Mutations of a nanobody directed at a Flavobacteriaceae histidine kinase

A glutamate set among hydrophobic and basic side chains marked the mostly helical site on the target, a histidine kinase from Flavobacteriaceae. The binder was a 123-residue nanobody.

Target sequence: MTEQPNLSYIHQLSGGDKNFEEKLLIVLKHELPEEITQYRKNLKKKEFDAASSNIHKIKHKISILGLEKSYKVAEAYEDELREGNDDRAREFEEILRTMLAFIQQT

Starting binder: QVQLVETGGGLVQPGGSLRLSCTASGFTFSDANMYWVRQAPGKGLEWLSEINGEDGSISYADSVKGRFTISRDNAKNTLYLQMNSLQPDDTAVYFCAKIDFGSGFGGGFEAYWGQGTQVTVSS

Computed backbone of the complex, before any changes:
Amino acid sequence: MTEQPNLSYIHQLSGGDKNFEEKLLIVLKHELPEEITQYRKNLKKKEFDAASSNIHKIKHKISILGLEKSYKVAEAYEDELREGNDDRAREFEEILRTMLAFIQQT
Amino acid sequence: QVQLVETGGGLVQPGGSLRLSCTASGFTFSDANMYWVRQAPGKGLEWLSEINGEDGSISYADSVKGRFTISRDNAKNTLYLQMNSLQPDDTAVYFCAKIDFGSGFGGGFEAYWGQGTQVTVSS
């Protein structure tokens, strides 16, 4: 595993505009924990369509944090959950923990 | 071109109410993720509330939950923030925002902000 969350993509999009970066980080720091909390709740209840919808939103944050391999895992898992398959839950949870740790220290 | 214009700010006494409006143009309003954010004097930005464009879900920051209500009128392309039980620490410039995420990895995102409207809560 060589992939780590990073702000390189945010820096590219912003073109160095610190107001833009600050505004995006505020949204990420709020939305990501909320979306993860909802995902975990829905998965525990076996509400797989809802959990899949949570992953759809979380994928945007995975992409923004530059996590290409994790994005592919999330795409597959989103589709699998819609069919009732939660086999990737542990793998996805590791991705979530990594993102939360990064956002908190950023 | 995307344009967001906030109105409805002003001076209000503690315990009072205000309704902010954000008039939007240049995009399909009903599909958009829309946000309210504020910045108090000398402080950073604070996220307040969101309406998700895909499923209509609504969320609030704990600091405003129960006091503030986000809504929108798609026929008027207008986002609202009803603010009740206002206190001096609600004093800030309030901004509406539209944030779009591109599809796929590396699809990007776009963020647009209004100019802000000043809300001052003072006895």

All structures and outcomes were computed predictions, not laboratory measurements. Residues were numbered sequentially along each chain rather than by an antibody scheme, which made that glutamate E31. Each trial mutated the template, meaning the best design up to that point, and was compared with it.

Trial 1. F105->D likely left complex formation unaffected. In CDR3, F105 had rested against target S63, G66, L67, E68 and Y71, whereas the aspartate found no lasting partner. Binder G106 also lost its backbone hydrogen bond to target S63, while binder W47 reached target V27. The contacts did not explain why these losses were tolerated, and the template stayed unchanged.

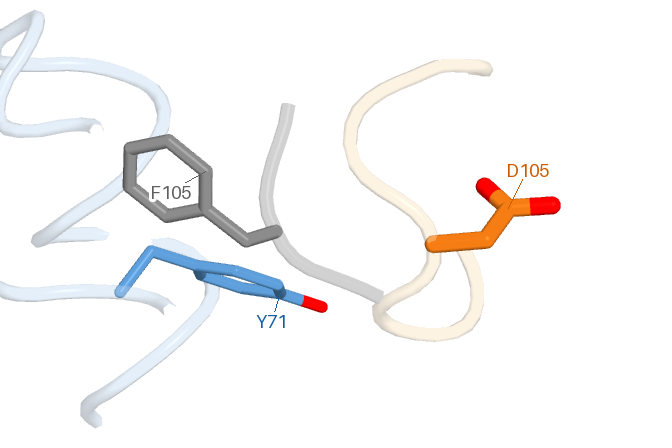
F105->D near target Y71, with the old binder laid onto the new pose, the old side chain gray, the new one orange and the target residue blue. Only one of the repeated predictions is pictured each time, with dashes for its possible hydrogen bonds; the text counts only contacts that most of the models share.

Trial 2. With Y35->R, predicted binding improved over the template. This CDR1 position stayed against target V27 and exchanged a hydrogen bond to target E31 for a salt bridge. Pairing with the glutamate probably outweighed the repulsion from target K61 nearby. The mutation was carried forward.

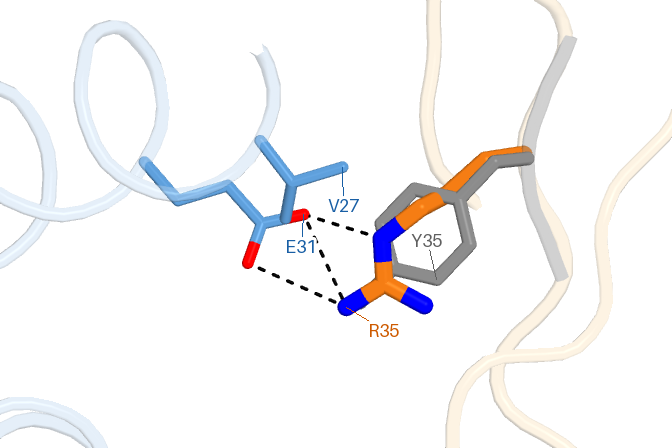
Y35->R beside target V27 and E31.

Trial 3. The F101->T + G104->I + G106->F variant was expected to bind far less tightly than the template. In CDR3, F101 had lain against target H60, K61 and I64, while the backbone had formed hydrogen bonds from G104 to target Y71 and from G106 to target Y9 and S63. The variant could not be placed reliably and was dropped. Loss of the ring, of glycine flexibility or of both may have been responsible.

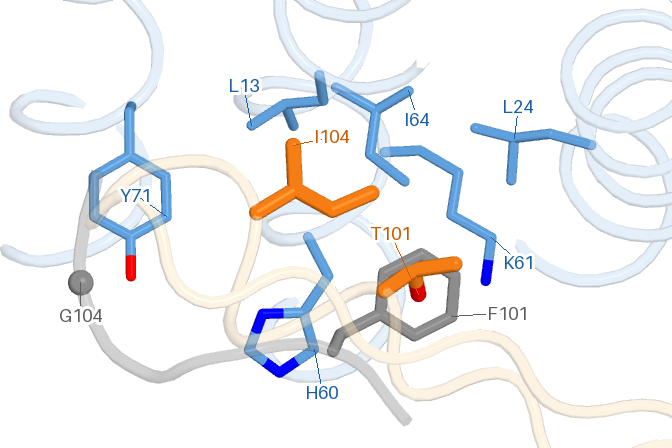
F101->T and G104->I with target L13, L24, H60, K61, I64 and Y71.

Trial 4. After F109->L, the binder showed a predicted gain in affinity over the template. The CDR3 phenylalanine had contacted target L13, F20, L24 and I64. Leucine kept L13 and I64 and met target Y9, which lost its hydrogen bond to the binder's G106 backbone. The smaller side chain may have fitted this hydrophobic patch more easily, and it was retained.

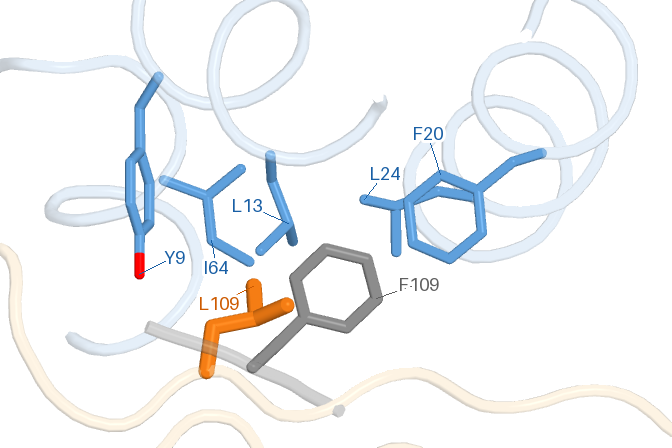
F109->L among target Y9, L13, F20, L24 and I64.

Trial 5. With F105->R, the complex was predicted to form less readily. Arginine made a salt bridge with target E68 and a backbone hydrogen bond to target S63, but gave up the ring's contacts with G66, L67 and Y71. Nearby, binder G104 switched its backbone bond from target Y71 to S63, and binder G106 lost its own to S63. The charge pair apparently did not repay this rearrangement, and F105 stayed.

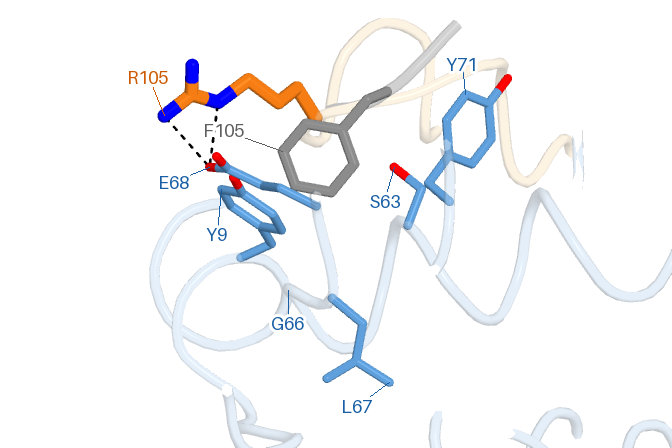
F105->R with target Y9, S63, G66, L67, E68 and Y71.

Trial 6. The modelled interaction of the G104->M variant lost much strength against the template. The CDR3 backbone hydrogen bond to target Y71 disappeared, and methionine only grazed target S63. Binder F101 gained contact with target L24 and V27, suggesting that the loop had shifted. Glycine may have allowed a backbone shape that methionine could not easily adopt, and it was kept.

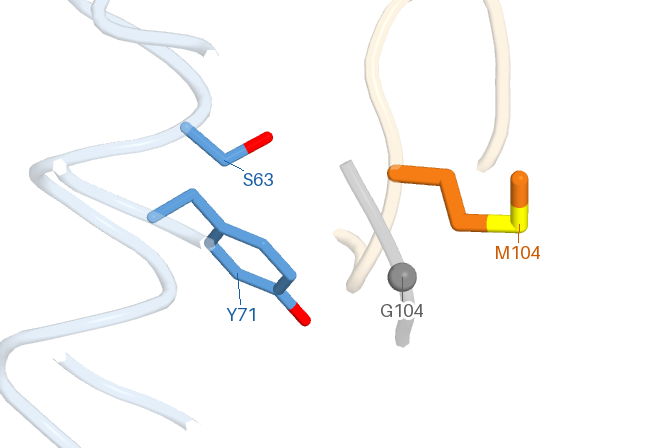
G104->M near target S63 and Y71.

Trial 7. F101->Y likely made little difference to complex formation. Either ring lay against target H60, K61 and I64, and the added hydroxyl found no hydrogen-bond partner on the target. Binder G102 lost a backbone bond to target H60 at no evident cost. The template retained phenylalanine.

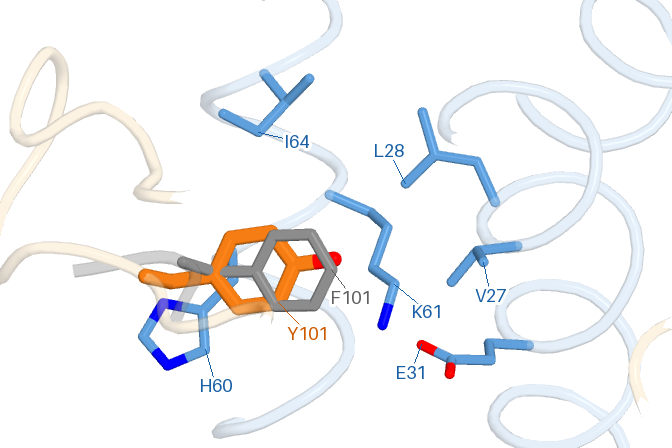
F101->Y with target V27, L28, E31, H60, K61 and I64.

Trial 8. With R35->Y + N52->D + F101->Y, computed binding improved over the template. Y35 replaced the salt bridge to target E31 with a hydrogen bond and removed the positive charge near target K61. In CDR2, D52 formed a salt bridge with target K57, which asparagine had only brushed. Y101 kept the old ring's contacts, reached target L28 and hydrogen-bonded to E31, while binder W47 and G102 lost their bonds to target E31 and H60, respectively. Removing arginine may have freed E31 for the hydroxyl that went unused in trial 7, but no single mutation could be credited. All three were carried forward.

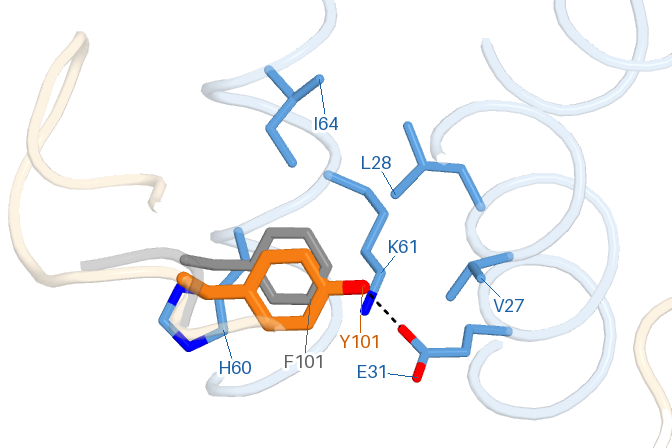
F101->Y in the triple variant, with target V27, L28, E31, H60, K61 and I64.

Trial 9. The F105->L + G106->W + L109->W variant was expected to bind far less tightly than the template. L105 lacked the ring's contacts with target G66 and L67. W106 traded a backbone bond to target S63 for one to target Y9, and W109 left target L24 and reached H60. Binder Y101 lost packing against target L28, E31 and I64, so the added bulk may have displaced it. The set was discarded.

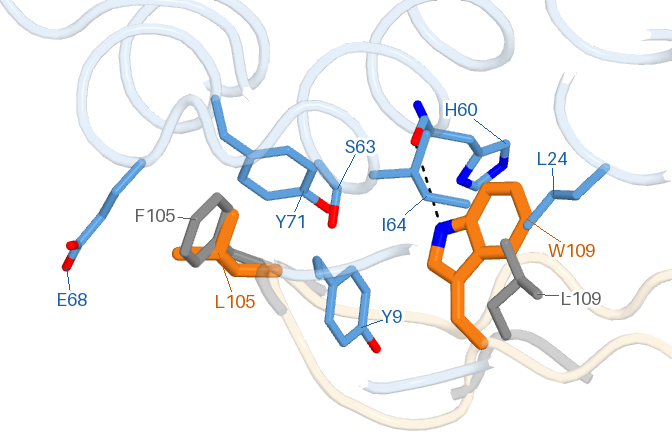
L109->W and F105->L with target Y9, L24, H60, S63, I64, E68 and Y71.

Trial 10. After F105->R, now on the newer template, the binder showed a predicted loss in affinity. Of the target surface covered by phenylalanine, arginine touched only Y71, and this time it formed no salt bridge with target E68. Because aspartate had been tolerated on the starting design, lost packing alone seemed an incomplete explanation. F105 again stayed.

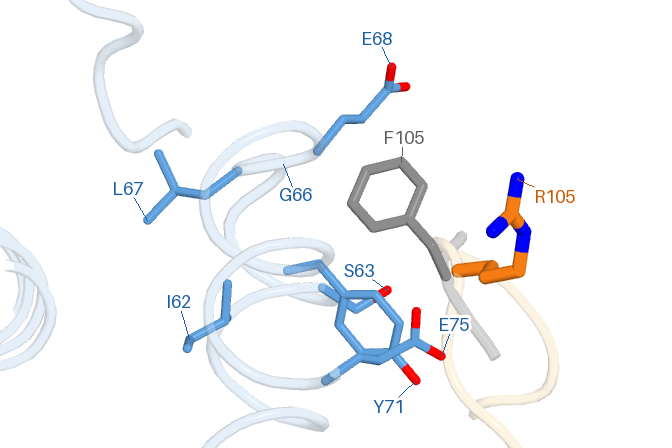
F105->R with target residues including S63, G66, L67, E68 and Y71.

Trial 11. With L109->I, the complex was predicted to form less readily. Isoleucine preserved the contacts that leucine made in this template with target L13, L24 and I64, and the backbone bond to target Y9, but no longer leaned against Y9. Framework L45 lost target I26, while binder G102 regained its bond to target H60. Branching next to the backbone may have suited the position poorly, and leucine remained.

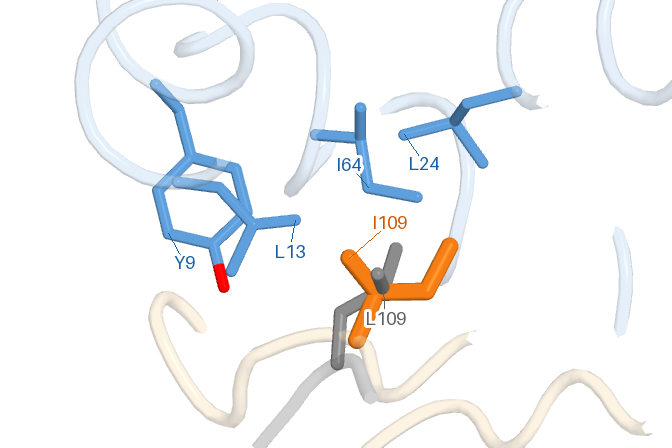
L109->I among target Y9, L13, L24 and I64.

Trial 12. The modelled interaction of the D55->E + Y101->A + G104->L variant was far weaker than the template's. Binder D55 had formed a salt bridge with target K57, Y101 had spanned target L28, E31, H60, K61 and I64, and G104 had skimmed target S63 and Y71. No trustworthy arrangement of the new complex emerged. Losing the ring and the glycine were plausible causes, though neither was isolated, and the variant was dropped.

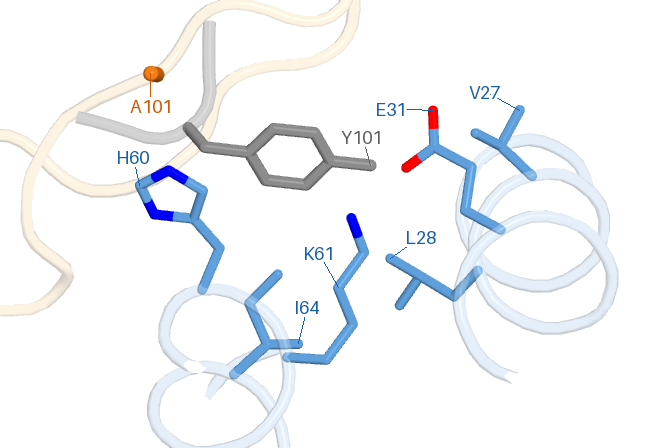
Y101->A, with the variant laid onto the earlier design's pose, beside target V27, L28, E31, H60, K61 and I64.

Trial 13. A111->W likely disfavored complex formation strongly. The CDR3 alanine had touched target F20, and tryptophan extended this to K23 and L24, while binder G108 gained a backbone bond to target Y9. However, binder Y101 lost packing against target L28 and E31, and binder W47 against target V27. The large ring probably gained local contact at the expense of the fit elsewhere. Alanine was kept.

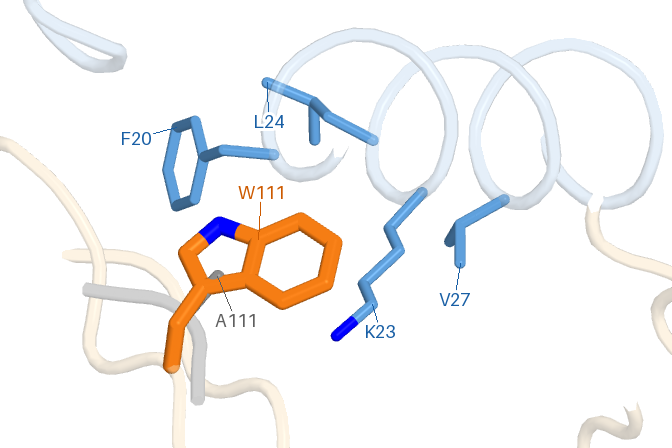
A111->W against target F20, K23, L24 and V27.

Trial 14. With M34->S, predicted binding improved over the template. Neither residue at this CDR1 position made persistent contact with the target, and the only contact change was that binder W47 left target V27. The interface therefore did not explain the gain, although an indirect effect on the neighboring Y35 was conceivable. The mutation entered the template.

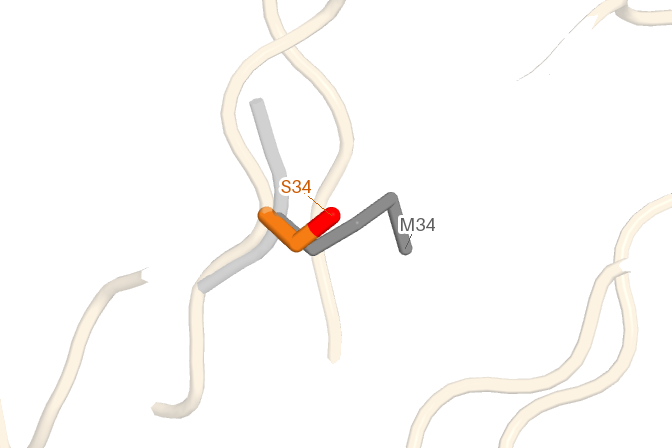
M34->S, with no target residue close enough to be drawn.

Trial 15. The L109->D variant was expected to bind about as well as the template. Aspartate, similar in outline to leucine, still met target Y9, L13 and I64, and it hydrogen-bonded to Y9. That bond may have offset the cost of placing a charge on a hydrophobic patch. Binder G102 gained a backbone bond to target H60 as G104 lost one to target Y71. The template kept leucine.

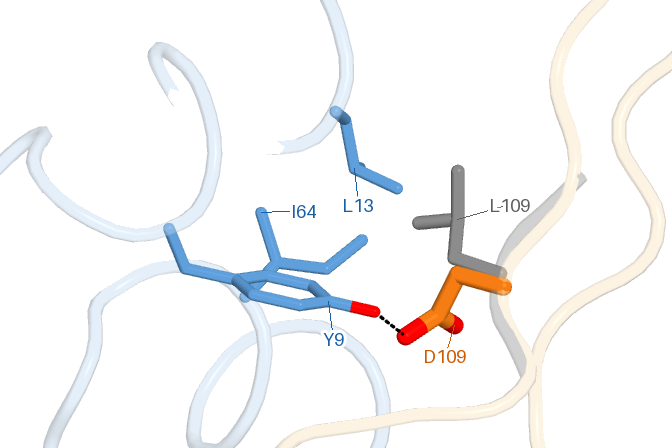
L109->D beside target Y9, L13 and I64.

Trial 16. After N33->S + I99->V + S103->G, the binder showed a large predicted loss in affinity. Position 33 in CDR1 lost a faint contact with target E31, and the shorter V99 in CDR3 no longer reached target V27. Position 103 had no stable contact in either form. Binder Y101 lost packing against target L28 and E31, although binder E54 gained a hydrogen bond to target H60. Looser packing around E31 was a possible cause, and none of the mutations was retained.

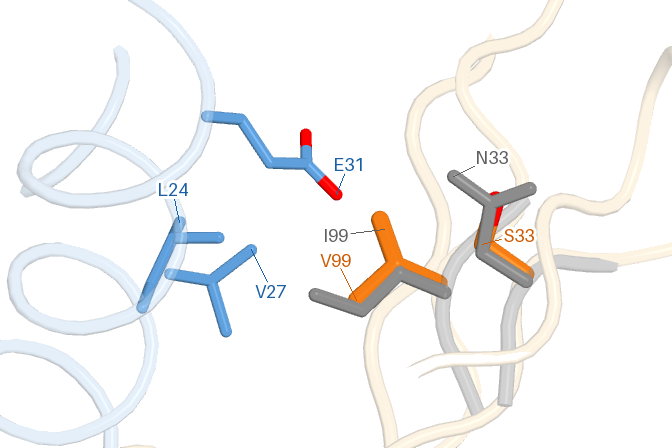
I99->V and N33->S with target L24, V27 and E31.

Trial 17. With N33->S + S34->L + G106->P, the complex was predicted to form far less readily. Neither new CDR1 residue engaged the target, and binder E50 lost its packing against target E31. P106 lacked glycine's backbone bond to target S63, although binder G104 picked up one to S63 and G102 one to target H60. Proline, being rigid and without an amide hydrogen, may have reshaped the loop, but the CDR1 mutations could also have contributed. The template was unchanged.

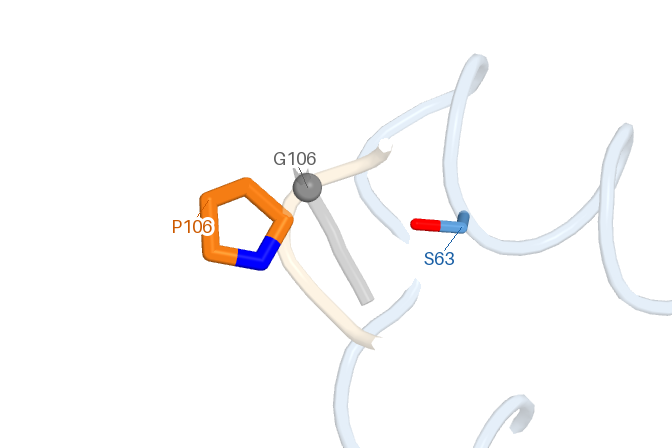
G106->P next to target S63.

Trial 18. The modelled interaction of the E50->D + S59->T + Y101->L variant lost much strength against the template. In CDR2, D50 no longer rested against target E31 but kept a like charge near it, and T59 only brushed target H30. Of the tyrosine's partners, L101 retained just target H60. The missing ring and hydroxyl offered the simplest explanation, though not an isolated one, and the set was discarded.

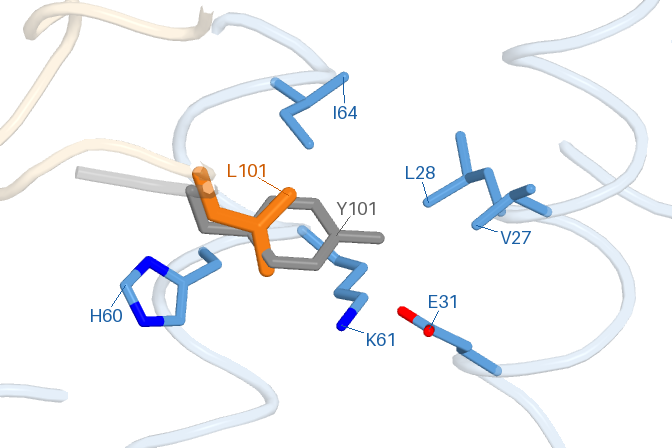
Y101->L with target V27, L28, E31, H60, K61 and I64.

Trial 19. L109->Y likely disfavored complex formation by a wide margin. Tyrosine met target Y9, L13 and I64 just as leucine had, so the contacts did not account for the loss. Together with trial 4, the result suggested that an aromatic ring was too bulky here. Leucine remained.

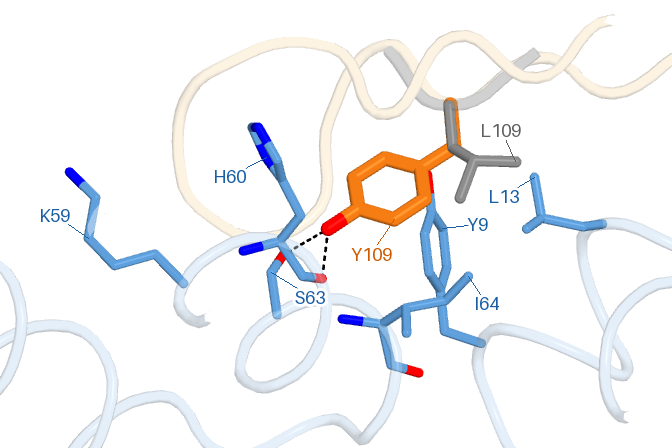
L109->Y with target Y9, L13, K59, H60, S63 and I64.

The best design overall came from trial 14 and carried M34->S + N52->D + F101->Y + F109->L, position 35 having returned to tyrosine. It was predicted to bind far better than the starting nanobody, and its interface was modelled with confidence.

Final binder: QVQLVETGGGLVQPGGSLRLSCTASGFTFSDANSYWVRQAPGKGLEWLSEIDGEDGSISYADSVKGRFTISRDNAKNTLYLQMNSLQPDDTAVYFCAKIDYGSGFGGGLEAYWGQGTQVTVSS

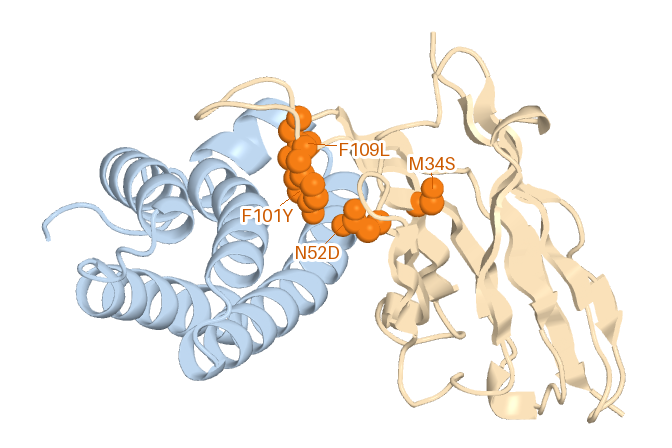
The whole final complex, with the target pale blue, the binder pale orange and the side chains that differ from the start as orange spheres.

Overall, the predictions favored an aromatic ring at binder position 101, lying against target H60, K61 and I64. In the best design, Y101 and Y35 hydrogen-bonded to target E31, and the acidic D52 and D55 paired with target K57. Binder I99 covered target V27, while framework L45, W47, F95 and W113 lined the target's helical stretch from F20 to H30. Serine was preferred to methionine at binder position 34, away from the interface.

At binder position 109, facing target Y9, L13 and I64, the predictions favored a medium-sized side chain without branching next to the backbone: leucine and aspartate served, whereas isoleucine, phenylalanine and tyrosine fared worse. They also favored keeping the glycines at 104 and 106, though the latter was only mutated alongside other residues. Between them, F105 covered the target surface from S63 to Y71, and aspartate was tolerated there in the starting design. The predictions argued against arginine at 105, added bulk at 104 or 111, and combinations that removed the ring at 101 or loosened its packing against target L28 and E31.